# Tuning an antibody against a clostridial RQC factor

The target is the RQC P-site tRNA stabilizing factor from Clostridia: MRLDKFLKLSRLIKRRTVAKEACDKGMVSVNGKVAKAGDILKVGDIIEIDFGTRVIKAEVLDLKEHALKEDAEKMYRLI

The starting antibody Fv is: VH: QVQLKQSGPGLVQPSQSLSITCTVSGFSLTNNFVHWVRQSPGKGLEWLGVIYINGPTDYNTPFTSRLSINKDNSKSQVFFKMNSLQSNDTAIYYCARAKFLNIYVFDYWGQGTLVTVSA VL: DILLTQSPVILSVSPGERVSFSCRASQSIDNILHWYQQRTNGSPRLLIKYTNQLVSGIPSRFSGSGSGTDFTLSINSVESEDIADYYCQQTFSLPLTFGAGTKLELK

Here is the predicted structure of the unmutated complex.
């Protein structure tokens, strides 16, 4: 699953425009390496997001597409 | 071992363009951010803008029409260009590094480039 | 733009004394405030990030505190090498802004 699609579906970044901007600006890393929107994720990958005001760190748990908002939170674990 | 080395002109005529090259070593531009800040007696330290890791830029509002920041990752160089300089643009211009996880915090600075705009 | 007001303009102290630098923000910036030192003819040097996080290689006599709008940089025992200008910076929102600085002098 592409990083940008994961961020959208998981709602790890709630606002869609903020998620796109973060990727375009290089504010997201995967396994310690700054990532691009098109990078492919694997289960167990560690995502870090630096908004300048705060940092989010999460582990990828599930890459299956889900329709329900409550299932989006099951796609990751906050660290 | 992190270094930012600045080059560029010291004296600039009014209405001319300023170009400064910031050559970095000890880190990669594919994993770090570079900001530009100037320091003048009148306005002190003033943030000018940033080039983000993936290429986008943000500029401080007064400079958006005349400032351009670019980089060449393979040469480890960041290029600062500002057009239409006036006397109140006389300042020391700095490039500064920010790391991922501290994207707006400047842990290493260049030596500064004194730019004087003649009257 | 978020205005940072530093006071006093000049601090004059004897070696070994404790000194405190004030920085006040025009709105709440949570803890998103950083401190820099600049010696004569030098570039700024990062001392403290996020109010109270001492940067690696900075002497432990430096500390920071505060939150919201009121922030303090402290040196618990001033040394001659601490003669410099001190600046606060906010990174809560763009544009990034700096205070006007406080000059530290020794008597």
């Amino acid at each position: 699953m592409r990083l940008d699609k994961f961020l959208k579906l998981s709602r790890l970044i709630k606002r869609r425009t903020v998620a796109k901007e973060a990727c375009d600006k290089g504010m997201v890393s995967v396994n310690g390496k700054v990532a691009k929107a098109g990078d492919i994720l694997k289960v167990g990958d560690i995502i870090e997001i630096d908004f300048g005001t705060r940092v989010i760190k999460a582990e990828v748990l599930d890459l299956k597409e889900h329709a329900l908002k409550e299932d989006a939170e099951k796609m990751y674990r906050l660290i | 071992q992190v270094q930012l080395k600045q080059s560029g002109p010291g004296l600039v005529q009014p209405s001319q363009s300023l170009s400064i090259t910031c050559t970095v070593s000890g880190f990669s531009l594919t994993n770090n951010f570079v900001h530009w800040v100037r320091q003048s007696p009148g306005k002190g330290l003033e943030w000018l803008g940033v080039i983000y890791i993936n290429g986008p830029t943000d500029y401080n509002t007064p400079f958006t029409s005349r400032l351009s920041i670019n980089k060449d990752n393979s040469k480890s160089q960041v290029f600062f260009k500002m057009n239409s300089l006036q006397s109140n643009d006389t300042a020391i211009y700095y490039c500064a590094r920010a790391k991922f996880l501290n994207i707006y915090v400047f842990d290493y600075w260049g030596q500064g480039t004194l730019v004087t705009v003649s009257a | 733009d978020i205005l940072l007001t530093q006071s006093p303009v000049i601090l004059s102290v004897s070696p070994g004394e404790r000194v405190s630098f004030s920085c006040r923000a025009s709105q709440s910036i949570d803890n998103i405030l950083h401190w820099y030192q600049q010696r004569t003819n030098g570039s700024p040097r990062l001392l403290i990030k996020y109010t109270n996080q001492l940067v690696s290689g900075i002497p432990s006599r430096f500390s920071g505190s505060g939150s919201g709008t009121d922030f303090t940089l402290s040196i618990n025992s001033v040394e001659s090498e601490d003669i410099a200008d001190y600046y606060c910076q906010q990174t809560f929102s763009l544009p990034l802004t700096f205070g006007a600085g406080t000059k530290l002098e020794l008597k």

Binder residues carry a VH or VL label, numbered sequentially along each chain; unlabelled residues are the target's. At the site, VH CDR-H2 meets a helix end, Cys23 to Lys25. CDR-H3 lies across Met27, Ser29, Val34 and the stretch from Glu48 to Val55, where VL touches Thr53.

All structures and binding changes here are computed, not measured. Each trial modifies the incumbent, the best design so far.

## Trial 1

How would you rate VH Tyr52Ser as a change to binding? Very harmful, the model predicts. Serine still touches Lys25, so the contacts alone do not explain the drop. Tyrosine's broad ring probably covers the lysine better.

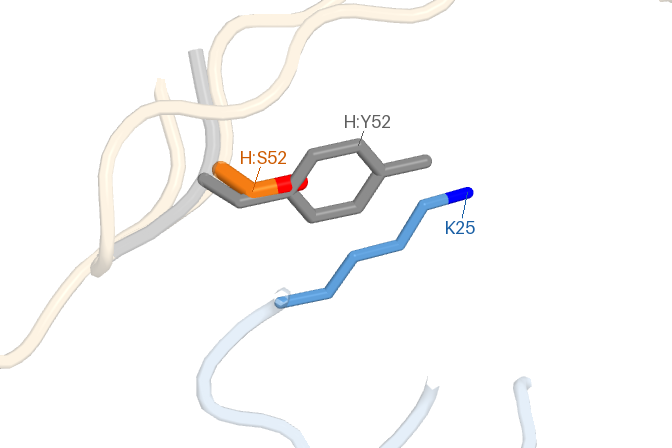
VH Tyr52Ser beside Lys25, with the old side chain gray, the new one orange and target residues blue. Here and below, any dashes link polar atoms that lie close in one sampled model; only those that persist from model to model count as bonds in the text.

## Trial 2

Does VL Phe92Thr compromise recognition of the target? No, predicted recognition is essentially unaffected. Both side chains only graze Thr53, so the ring seems dispensable, and the incumbent stays.

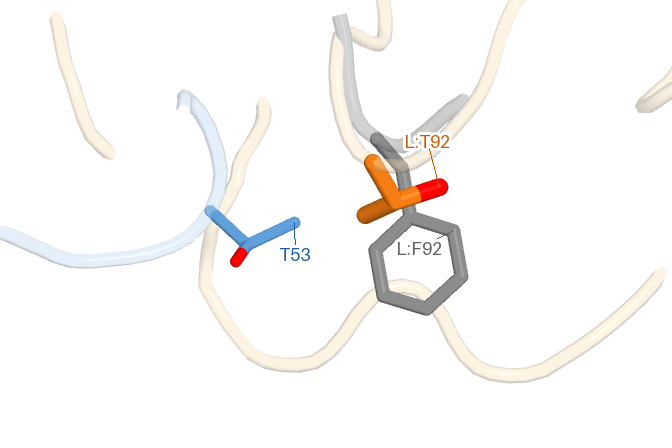
VL Phe92Thr beside Thr53.

## Trial 3

May I ask whether VH Phe100Asn loosens the binder's hold? Yes, the predicted hold is reduced. Phenylalanine spreads across Met27, Val28, Ser29, Val34, Glu48 and Asp50. Asparagine keeps Val34 and hydrogen-bonds to Ser29, while VH Leu101 loses Val55. The polar bond apparently cannot replace broad packing.

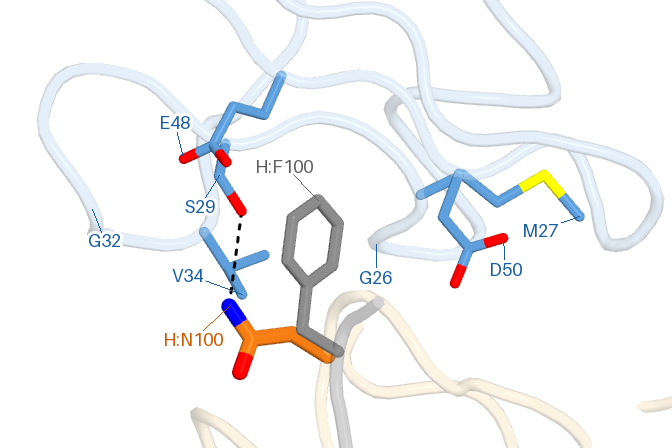
VH Phe100Asn near Met27, Ser29, Val34 and Asp50.

## Trial 4

Would you expect VH Asn54Lys to improve, impair or maintain binding? It is predicted to maintain it, leaving the incumbent in place. Lysine still rests against Asp24 but gives up asparagine's hydrogen bond to the Cys23 backbone, and VH Phe100 loses Val34. Neither contact appears essential.

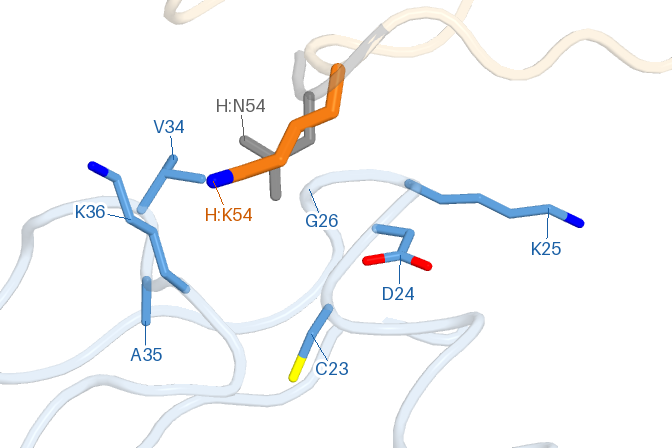
VH Asn54Lys near Cys23, Asp24 and Lys25.

## Trial 5

How do VH Asp58Thr and VH Phe100Gly alter the interaction? It is greatly diminished in the prediction, which finds no reliable way to seat the antibody. The pair removes both the charge that paired with Lys25 and the broadly packed ring, so either could be responsible.

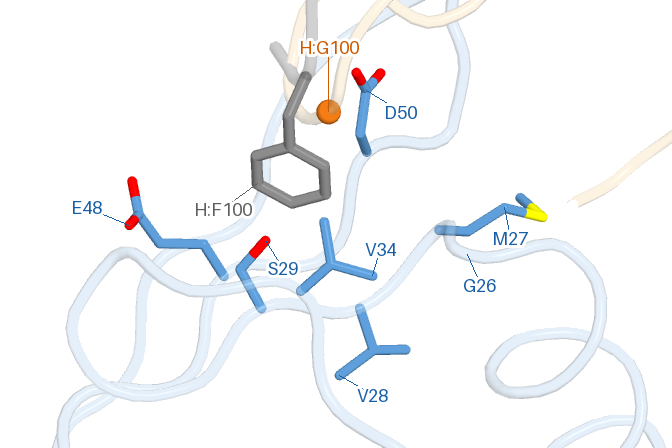
VH Phe100Gly near Met27, Val28, Ser29 and Val34.

## Trial 6

With VH Phe100Gln, would the complex be more or less stable? Less stable, by the model's estimate. Like asparagine, glutamine bonds to Ser29 and touches Val34 but abandons the rest of the ring's footprint. A new hydrogen bond from VH Asn54 to the Asp24 backbone does not make up for it.

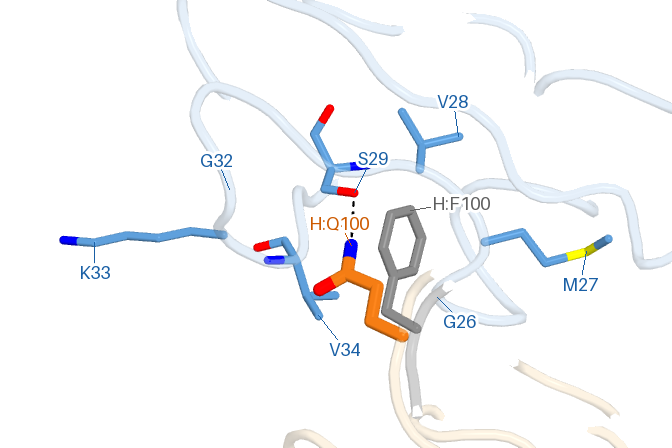
VH Phe100Gln near Met27, Ser29 and Val34.

## Trial 7

How does VH Asn31Asp rate for binding? Neutral, as modelled, so it is not kept. Asparagine only brushes Val34 and aspartate makes no lasting contact, suggesting little is at stake on this edge.

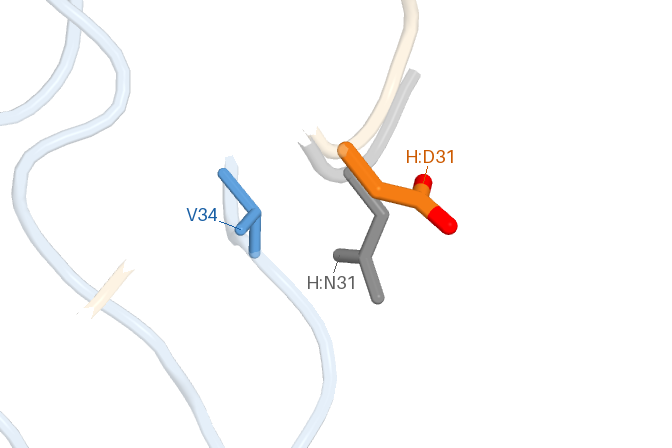
VH Asn31Asp beside Val34.

## Trial 8

Do VH Leu101Gly and VL Ile32Leu compromise recognition? No, predicted recognition improves, and both enter the incumbent. Glycine sheds leucine's packing on Glu48 and Val55 but retains the backbone hydrogen bond to Asp50. VL Leu32 touches Thr53, as isoleucine did.

Elsewhere, VH Ile53 gains a backbone-to-backbone bond with Lys25, and VH Asn54 now packs against that lysine. The loops may settle more snugly, though neither mutation can be credited alone.

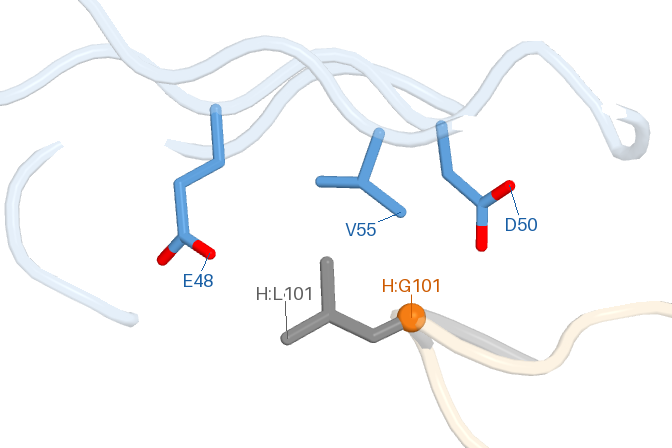
VH Leu101Gly near Glu48, Asp50 and Val55.

## Trial 9

And do VH Asn54Gly and VH Ile103Phe weaken the hold? Yes, the modelled hold is sharply reduced. Glycine trades the Cys23 bond and packing along Asp24 to Gly26 for a backbone bond with Asp24. Phenylalanine keeps isoleucine's partners, Met27, Asp50 and Gly52, but VH Tyr104 loses Gly52, whose backbone now bonds to VL Tyr50. Lost packing, crowding by the ring or both may be to blame.

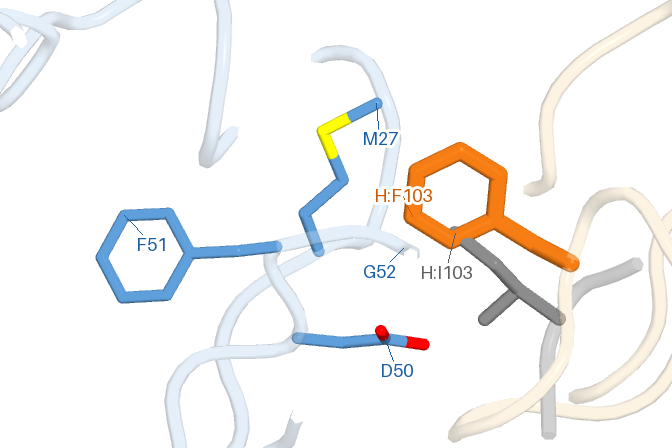
VH Ile103Phe near Met27, Asp50 and Gly52.

## Trial 10

What is your estimate for VL Ser93Gln: improved, impaired or maintained binding? Maintained, according to the prediction. Neither residue steadily engages the target, and although VH Asn54 loses Gly26, the change seems to matter little. The incumbent stands.

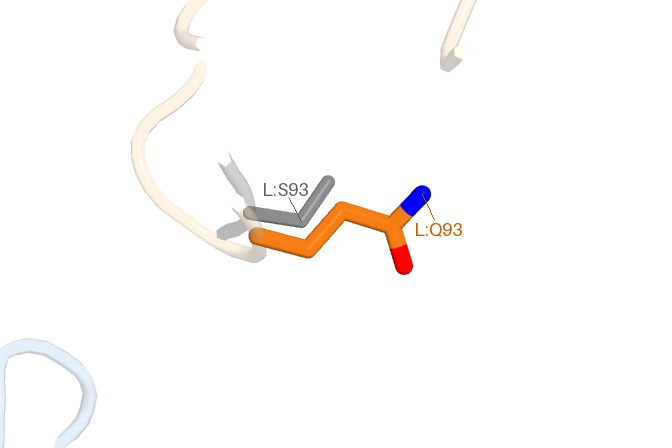
VL Ser93Gln, with no target residue close enough to draw.

## Trial 11

What do VH Asn31Asp and VL Thr91Ser do to the interaction? They leave it about unaltered in the model, and neither is kept. Aspartate again drops the faint Val34 contact, while serine skims Gly52 as threonine did. VH Asn54 loses Lys25 and Gly26 without evident cost.

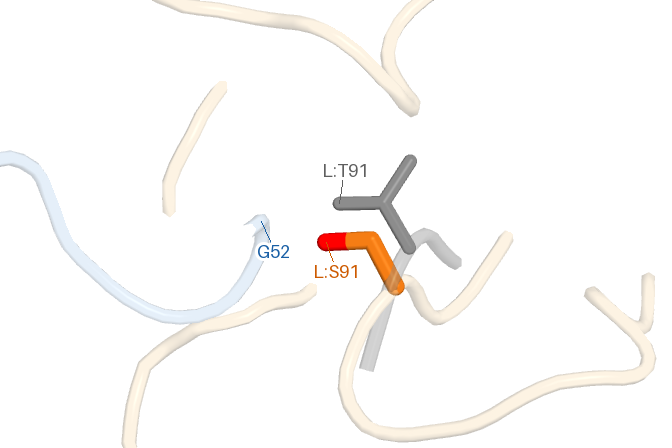
VL Thr91Ser beside Gly52.

## Trial 12

If VH Asp58Trp and VH Asn102Ser went in, would stability rise or fall? It is predicted to fall. Tryptophan forfeits the Lys25 salt bridge and finds no steady partner, whereas serine preserves the backbone bond to Asp50. The missing charge pair is the likelier cause, and a new bond from VH Asn31 to the Val34 backbone does not offset the loss.

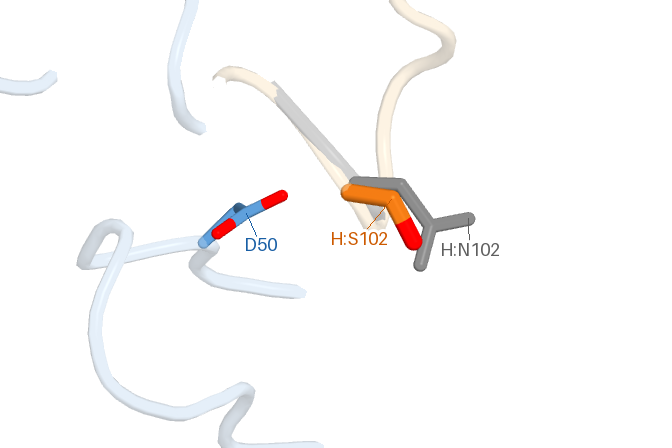
VH Asn102Ser beside Asp50.

## Trial 13

How would you rate VH Asn54Leu with VL Leu94Ser? Beneficial, the model predicts, and both join the incumbent. VH Leu54 gives up the Cys23 hydrogen bond, keeps packing along Asp24 to Gly26, and reaches Lys36, whose long carbon chain can suit a nonpolar neighbour. VL position 94 has no steady contact either way, so the wider packing is a plausible explanation, though not an isolated one.

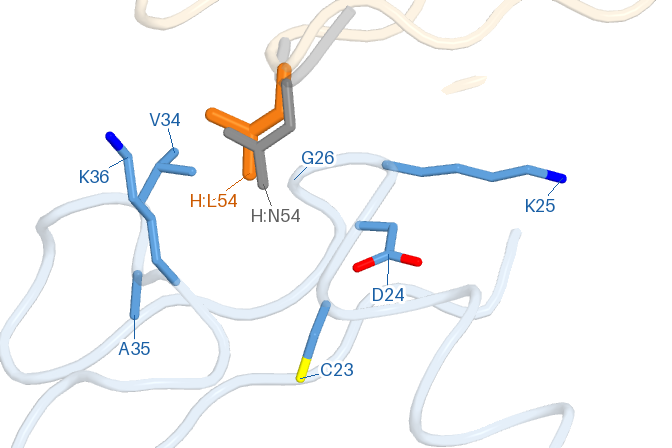
VH Asn54Leu near Asp24, Lys25, Gly26 and Lys36.

## Trial 14

Is recognition compromised by VH Tyr52Phe and VH Pro56Val? Yes, severely, in the prediction. Phenylalanine keeps Lys25 but loses Met27, which tyrosine reaches in the incumbent. Valine retains proline's contacts with Asp24 and Lys25. VH Leu54 also loses Lys36, and the VH Asp58 salt bridge breaks. Removing the hydroxyl or proline's rigidity may unsettle the whole loop.

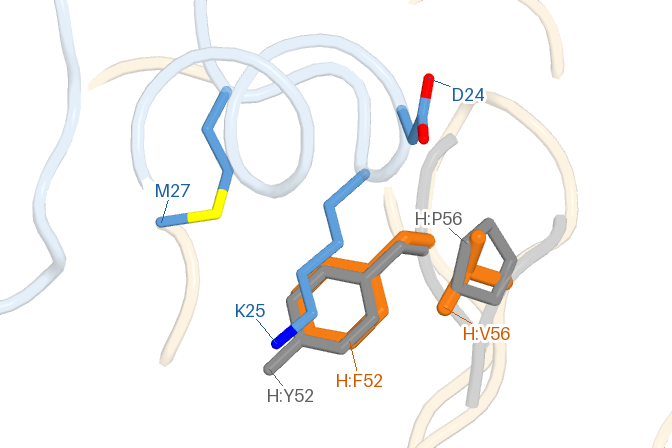
VH Tyr52Phe and VH Pro56Val near Asp24, Lys25 and Met27.

## Trial 15

Might I ask if VH Ile103Leu reduces the hold? No, the predicted hold becomes firmer, and the mutation is carried forward. Leucine keeps the Asp50 backbone bond and Gly52 contact, though it stops packing on Met27 and Asp50. VH Leu54 gains a backbone-to-backbone bond with Lys25, and VH Phe100 picks up Val34. Moving the side-chain branch away from the backbone may let these other residues seat better.

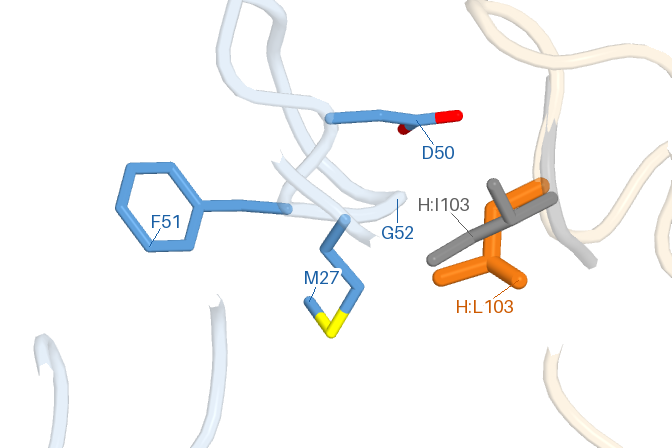
VH Ile103Leu near Met27, Asp50 and Gly52.

## Trial 16

Would VH Leu103Tyr with VL Leu32Ile improve, impair or maintain binding? The pair is predicted to impair it greatly. Tyrosine adds packing on Met27 and Asp50, and VL Ile32 still touches Thr53. VH Phe33 gains Met27, but VH Leu54 loses Lys36. VL Tyr50 bonds to the Gly52 backbone, as in trial 9, hinting that a ring at VH position 103 rearranges the interface. The VL reversal may also contribute.

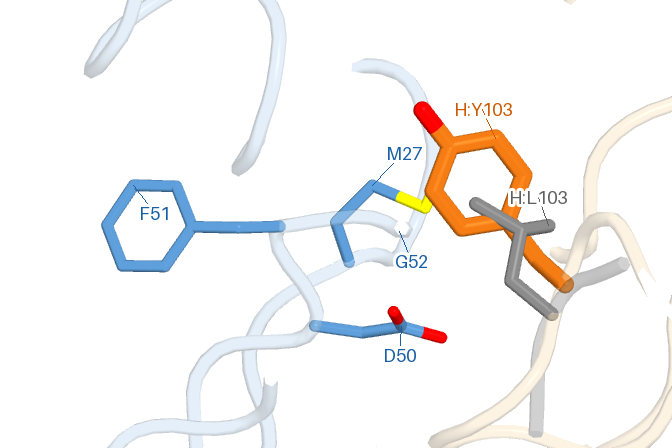
VH Leu103Tyr near Met27, Asp50 and Gly52.

## Trial 17

How does VH Phe100Leu change the interaction? The computed interaction is diminished. Of the ring's partners, leucine keeps only Met27, which VH Tyr52 now loses. Being nonpolar is apparently not enough; this surface seems to favor a broad, flat side chain.

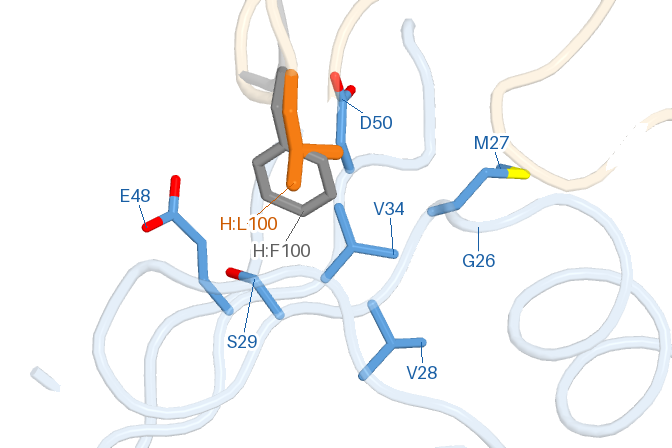
VH Phe100Leu near Met27, Ser29, Val34 and Asp50.

## Trial 18

Would VH Tyr52His and VL Thr91Phe make the complex more or less stable? Far less stable, as predicted. The antibody shifts position, and neither new residue keeps a steady contact. Tyrosine's packing on Lys25 and Met27 disappears, along with threonine's light touch on Thr53. Losing tyrosine fits the earlier trials, but the added VL bulk could matter too.

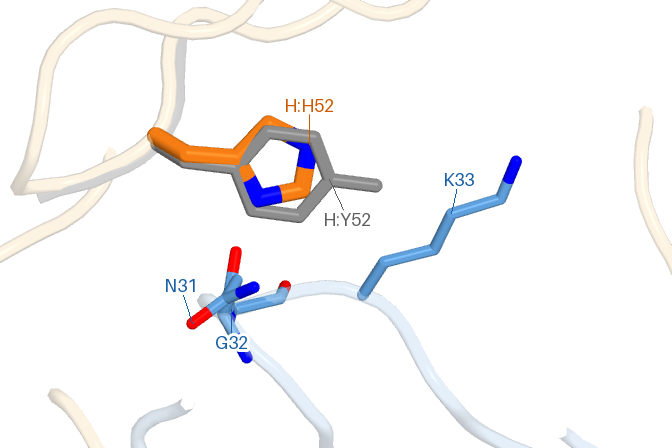
VH Tyr52His near Asn31, Gly32 and Lys33, with the old binder laid onto the new pose.

## What this target wants

The best design comes from trial 15: VH: QVQLKQSGPGLVQPSQSLSITCTVSGFSLTNNFVHWVRQSPGKGLEWLGVIYILGPTDYNTPFTSRLSINKDNSKSQVFFKMNSLQSNDTAIYYCARAKFGNLYVFDYWGQGTLVTVSA VL: DILLTQSPVILSVSPGERVSFSCRASQSIDNLLHWYQQRTNGSPRLLIKYTNQLVSGIPSRFSGSGSGTDFTLSINSVESEDIADYYCQQTFSSPLTFGAGTKLELK

It carries VH Asn54Leu, VH Leu101Gly, VH Ile103Leu, VL Ile32Leu and VL Leu94Ser. Its predicted binding is far better than the start's, with a confidently modelled interface.

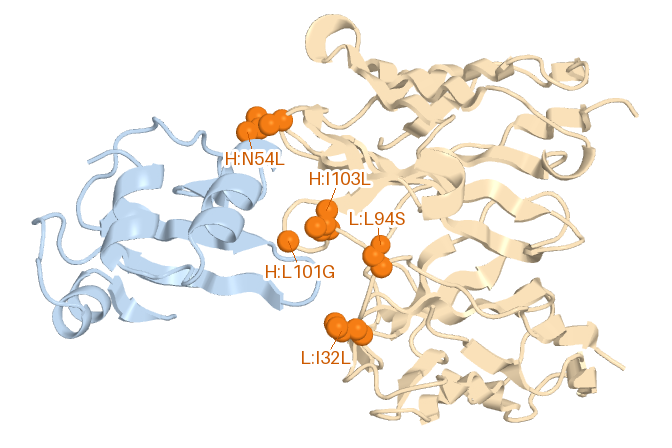
The final complex, with the target pale blue, the binder pale orange and side chains changed from the start as orange spheres.

Around the helix end, the predictions favor VH Tyr52 against Lys25 and Met27, a negative VH Asp58 paired with Lys25, and a nonpolar VH Leu54 reaching toward Lys36. VH Pro56 is best left in place, although it was never changed alone.

In CDR-H3, they favor the aromatic VH Phe100 across the Met27 to Ser29 surface. VH positions 101 to 103 hold Asp50 through their backbones, with glycine accommodated at 101 and leucine preferred at 103. VL Leu32 covers Thr53, while VH position 31 and VL positions 92 and 93 tolerate the changes tried.

The predictions argue against replacing VH Tyr52 or VH Phe100 and, less directly, against removing the charge at VH position 58 or putting a ring at VH position 103.